Client: My target is a bacterial BolA family transcriptional regulator: MDRVKWIETTLRRALAPSHLAVEDESEKHAGHAGAAAGGGHFRVLIVSESFRGQAPVARHSAVYAALGTAMKSEIHALALRTLTQEEWERNPRGA

My starting design is a 94-residue minibinder: SRLLRQLKILAKAFVKAVKGALADASRSKEDPNVYILLVLFPGEEPGEYLQFFFRIRSKKILDKVYKALKNAGVMSKEELEKIKEVIEKIKASN

Where does it sit?

Consultant: Its third strand pairs with the target's edge, from E74 to L80, while its sheet covers the target helix bearing V57, H60 and Y64. All structures and outcomes here are computed rather than measured.

Client: Call the best design so far the baseline. I only have budget for variants that improve binding. Does G43K with I61F qualify?

Consultant: It doesn't; predicted binding is flat. On the binder's second helix, F61 touches target E74 as isoleucine does. Loop residue K43 brings a like charge near target R43, which loses its salt bridge to binder E44.

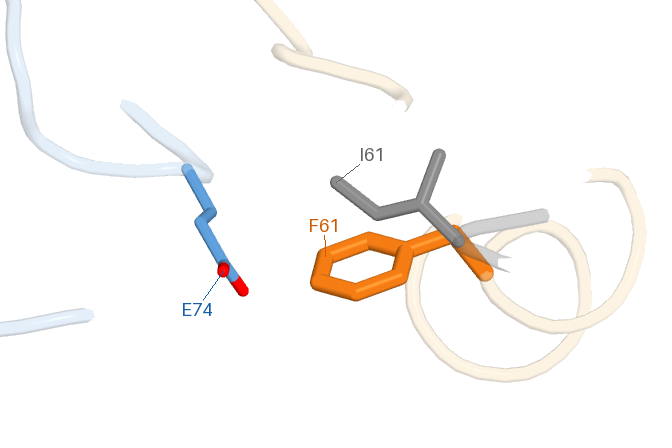
I61F beside target E74, with the old side chain gray, the new one orange and target residues blue. The close-ups each come from a single predicted structure, whose polar contacts are dashed; the text goes by what most predictions agree on, which may be fewer bonds.

Client: Does F53Y with R55L leave binding intact?

Consultant: No, it impairs predicted binding. Both original residues pair with the target strand and touch target Y64, F53 by packing and R55 by a hydrogen bond that leucine's side chain cannot make. No reliable pose emerges, so the cause is uncertain.

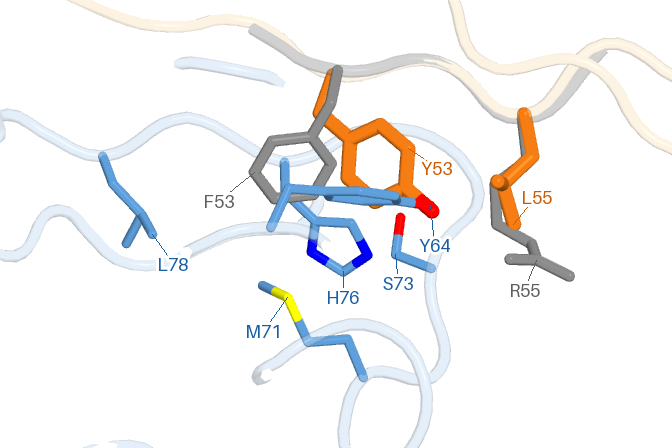
F53Y and R55L laid onto the baseline pose, near target Y64, M71 and H76.

Client: If the baseline acquires G47E and Y49M, which way would binding move?

Consultant: Downward, most likely. The variant cannot be placed confidently, but it gives up a flexible loop glycine and the ring lying against target H60, and either might matter.

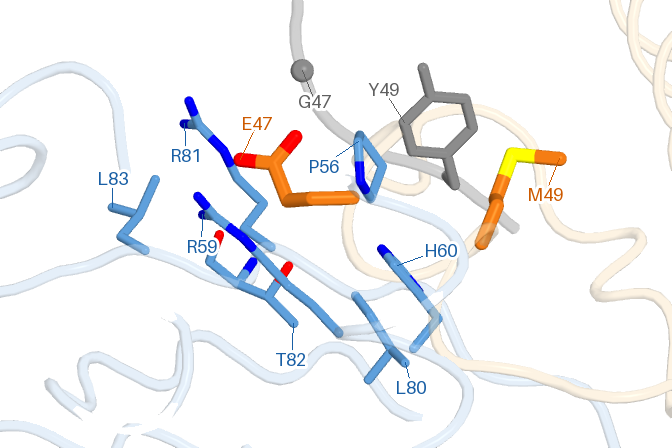
G47E and Y49M laid onto the baseline pose, near target H60, L80 and R81.

Client: What happens to binding with F53H and F54W?

Consultant: It likely stays put, although the binder shifts. H53 keeps touching target Y64 and M71 and hydrogen-bonds to the latter's backbone, while the bulkier W54 loses phenylalanine's contact with target I75.

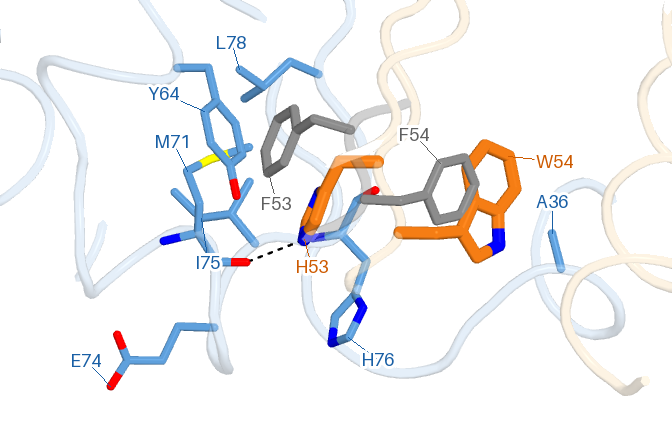
F53H and F54W near target Y64, M71 and I75.

Client: Does F53Y with F54N reduce the binder's hold?

Consultant: Yes, the predicted hold is greatly reduced, with no dependable pose. Polar asparagine may be a poor partner for target I75, but F53Y appears in both this loss and an earlier one, so neither change is isolated.

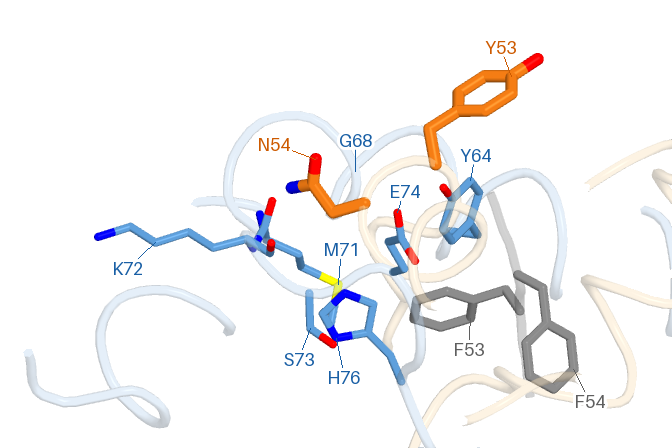
F53Y and F54N laid onto the baseline pose, near target Y64, E74 and H76.

Client: Does I36L with Q51M earn a place in my budget?

Consultant: It doesn't; expected binding is flat. On the pairing strand, M51 trades glutamine's hydrogen bond to target H60 for added packing against target Y64 and L78. On the second strand, L36 loses touch with that tyrosine. These effects may cancel.

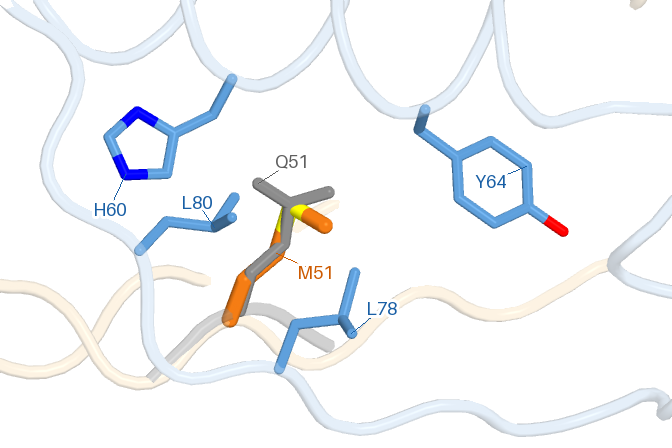
Q51M among target H60, Y64, L78 and L80.

Client: Is binding intact after E48R with I61F?

Consultant: No, it is predicted to weaken, and the pose is uncertain. Binder loop residue E48 forms a salt bridge with target R43, so reversing its charge plausibly causes repulsion. I61F, tolerated earlier, is the lesser suspect.

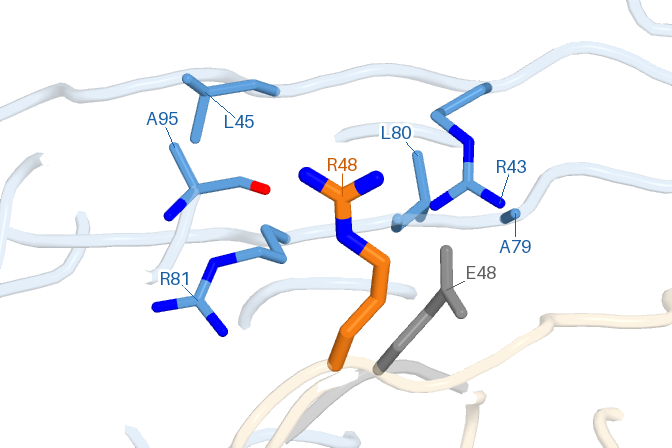
E48R near target R43, A79 and R81.

Client: Suppose the baseline takes L50I and F53R. Where would binding go?

Consultant: Downward, most likely. Binder L50 rests on target L78 and A79, and F53 on target Y64, M71 and H76. Altered branching and a new charge could disturb that packing, but there is no trustworthy pose to show it.

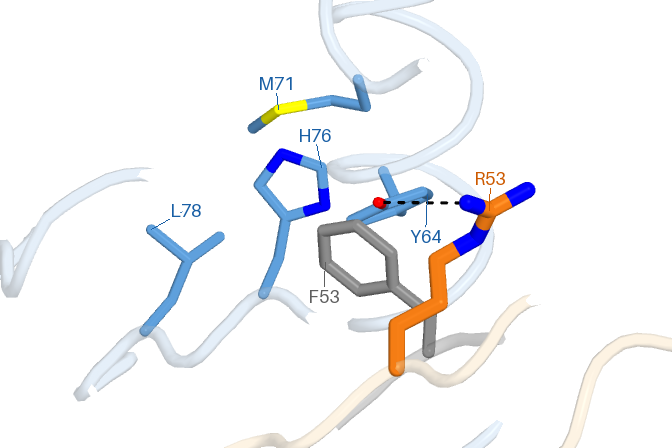
F53R near target Y64, M71, H76 and L78.

Client: What happens in the Q51S, I61F variant?

Consultant: Binding likely goes up sharply, and this becomes the baseline. S51 keeps glutamine's hydrogen bond to target H60 and adds others to target Y64 and the L78 backbone. F61 now reaches target I75 as well as E74. A short hydroxyl seems to suit the space between the target's helix and strand. Since earlier I61F variants bring no gain, serine probably leads, though the two may cooperate.

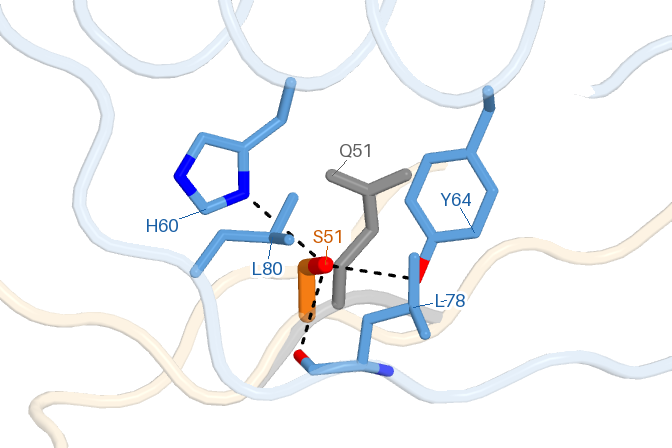
Q51S among target H60, Y64, L78 and L80.

Client: Does P46T with Y49W loosen the hold?

Consultant: Yes, the modelled hold is reduced. W49 keeps tyrosine's contacts with target P56, H60 and L80, while T46 gains contact with target N91 and a backbone hydrogen bond to R81. Binder F61 leaves target E74, but the contacts don't clearly explain the decline.

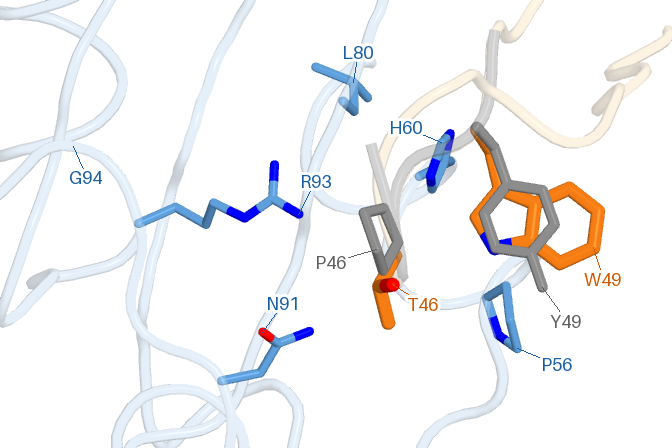
P46T and Y49W near target P56, H60, L80 and N91.

Client: Does L38F with F61M qualify as an improvement?

Consultant: It doesn't; predicted binding falls steeply and the pose shifts. Second-strand L38 spans target V57, H60, S61 and Y64, whereas phenylalanine keeps only the last two. M61 loses target I75. Poorer fit at either patch could be responsible.

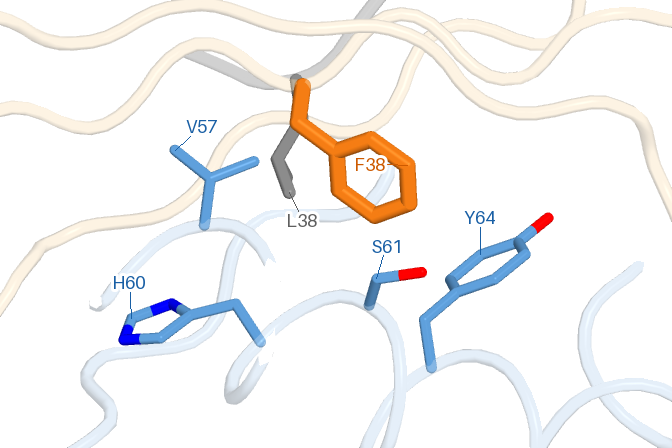
L38F against target V57, H60, S61 and Y64.

Client: Does G43K with L50H leave binding intact?

Consultant: Yes, and it improves predicted binding, so both changes join the baseline. H50 gives up leucine's packing on target A79 and only grazes L78. K43 again sits near target R43, and binder E44 loses its salt bridge, but binder E45 gains one with target R81. That rearrangement may help, though neither change can be credited alone.

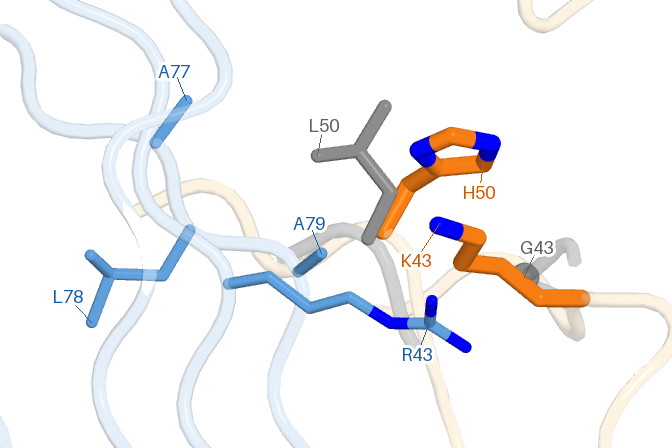
G43K and L50H near target R43, L78 and A79.

Client: If I add D24E and L40F, which way would binding move?

Consultant: Far downward, most likely. First-strand E24 makes fuller contact with target V57, but second-strand F40 loses target P56, and neighbouring binder L38 comes off target V57 and H60. Extra bulk may keep the sheet from settling onto the helix.

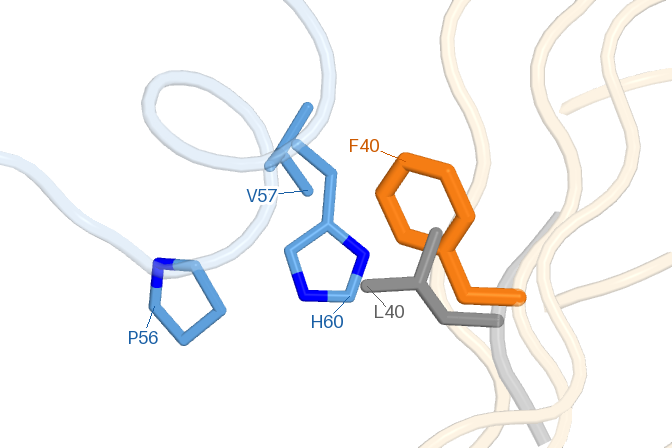
L40F against target P56, V57 and H60.

Client: What happens with Q6E and S58N?

Consultant: Binding likely stays put. These positions, in the binder's first helix and a loop, make no lasting target contact before or after.

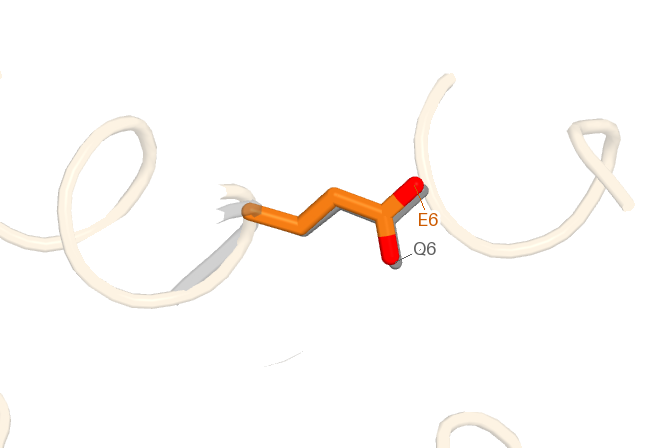
Q6E, with no target residue close enough to draw.

Client: Does L38F with R55N weaken the hold?

Consultant: Yes, the expected hold is much weaker. F38 again loses target V57 and H60. N55 keeps the backbone pairing with target E74 but trades packing there for a hydrogen bond to the target's S73 backbone. Both L38F variants also lose binder S51's backbone bond to target Y64, suggesting the ring disrupts its neighbours.

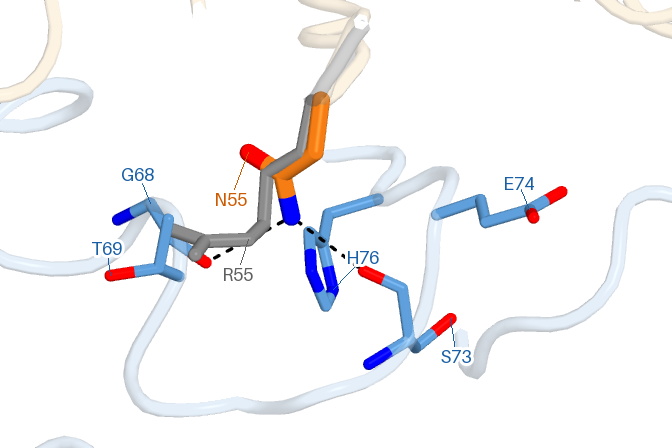
R55N near target S73, E74 and H76, with the old binder laid onto the new pose.

Client: Is F53R with A72K worth my budget?

Consultant: No; computed binding is flat. R53 still packs against target Y64 and pairs with the H76 backbone, though packing on that histidine goes. On the second helix, K72 hydrogen-bonds to target H41, where alanine only brushes target A33. Arginine at 53 thus seems tolerable in this setting.

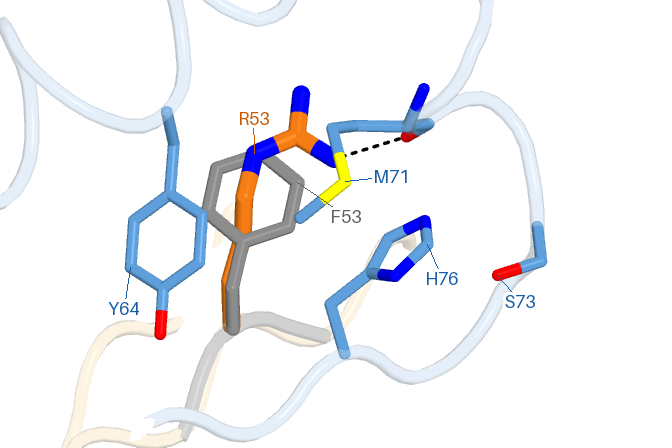
F53R near target Y64, M71, S73 and H76.

Client: Does E48W with S51D preserve binding?

Consultant: Yes, predicted binding is essentially untouched. W48 replaces the salt bridge to target R43 with broad packing, including target R43, L45 and A79, which may compensate. D51, also short and polar, keeps hydrogen bonds to target H60 and Y64.

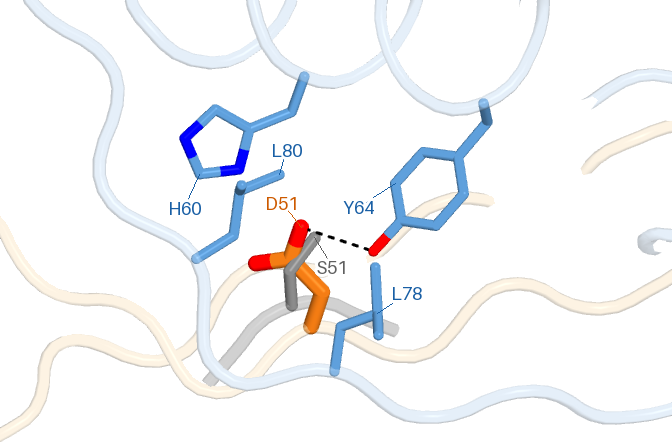
S51D among target H60, Y64, L78 and L80.

Client: Which design is best overall?

Consultant: The one carrying G43K, L50H, Q51S and I61F, predicted to bind far better than the start: SRLLRQLKILAKAFVKAVKGALADASRSKEDPNVYILLVLFPKEEPGEYHSFFFRIRSKKFLDKVYKALKNAGVMSKEELEKIKEVIEKIKASN

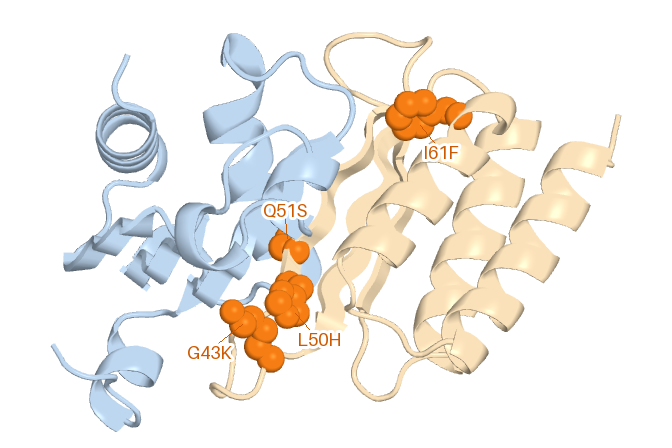
The final complex, with the target pale blue, the binder pale orange and side chains that differ from the start as orange spheres.

Client: What does this target want from a binder?

Consultant: The predictions favor a strand that pairs with the target's edge through binder positions 49, 51, 53 and 55, with a short polar side chain at 51 bonding to target H60 and Y64. They favor leucines at binder 38 and 40 against the target helix, aromatic Y49 and F53 alongside, and F54 and F61 over target I75. Acidic binder residues at 45 and 48 suit target R81 and R43, although broad packing may substitute at 48.

They discourage phenylalanine at 38 or 40, arginine at 48, tyrosine at 53 and replacing binder R55, though each warning rests on paired changes.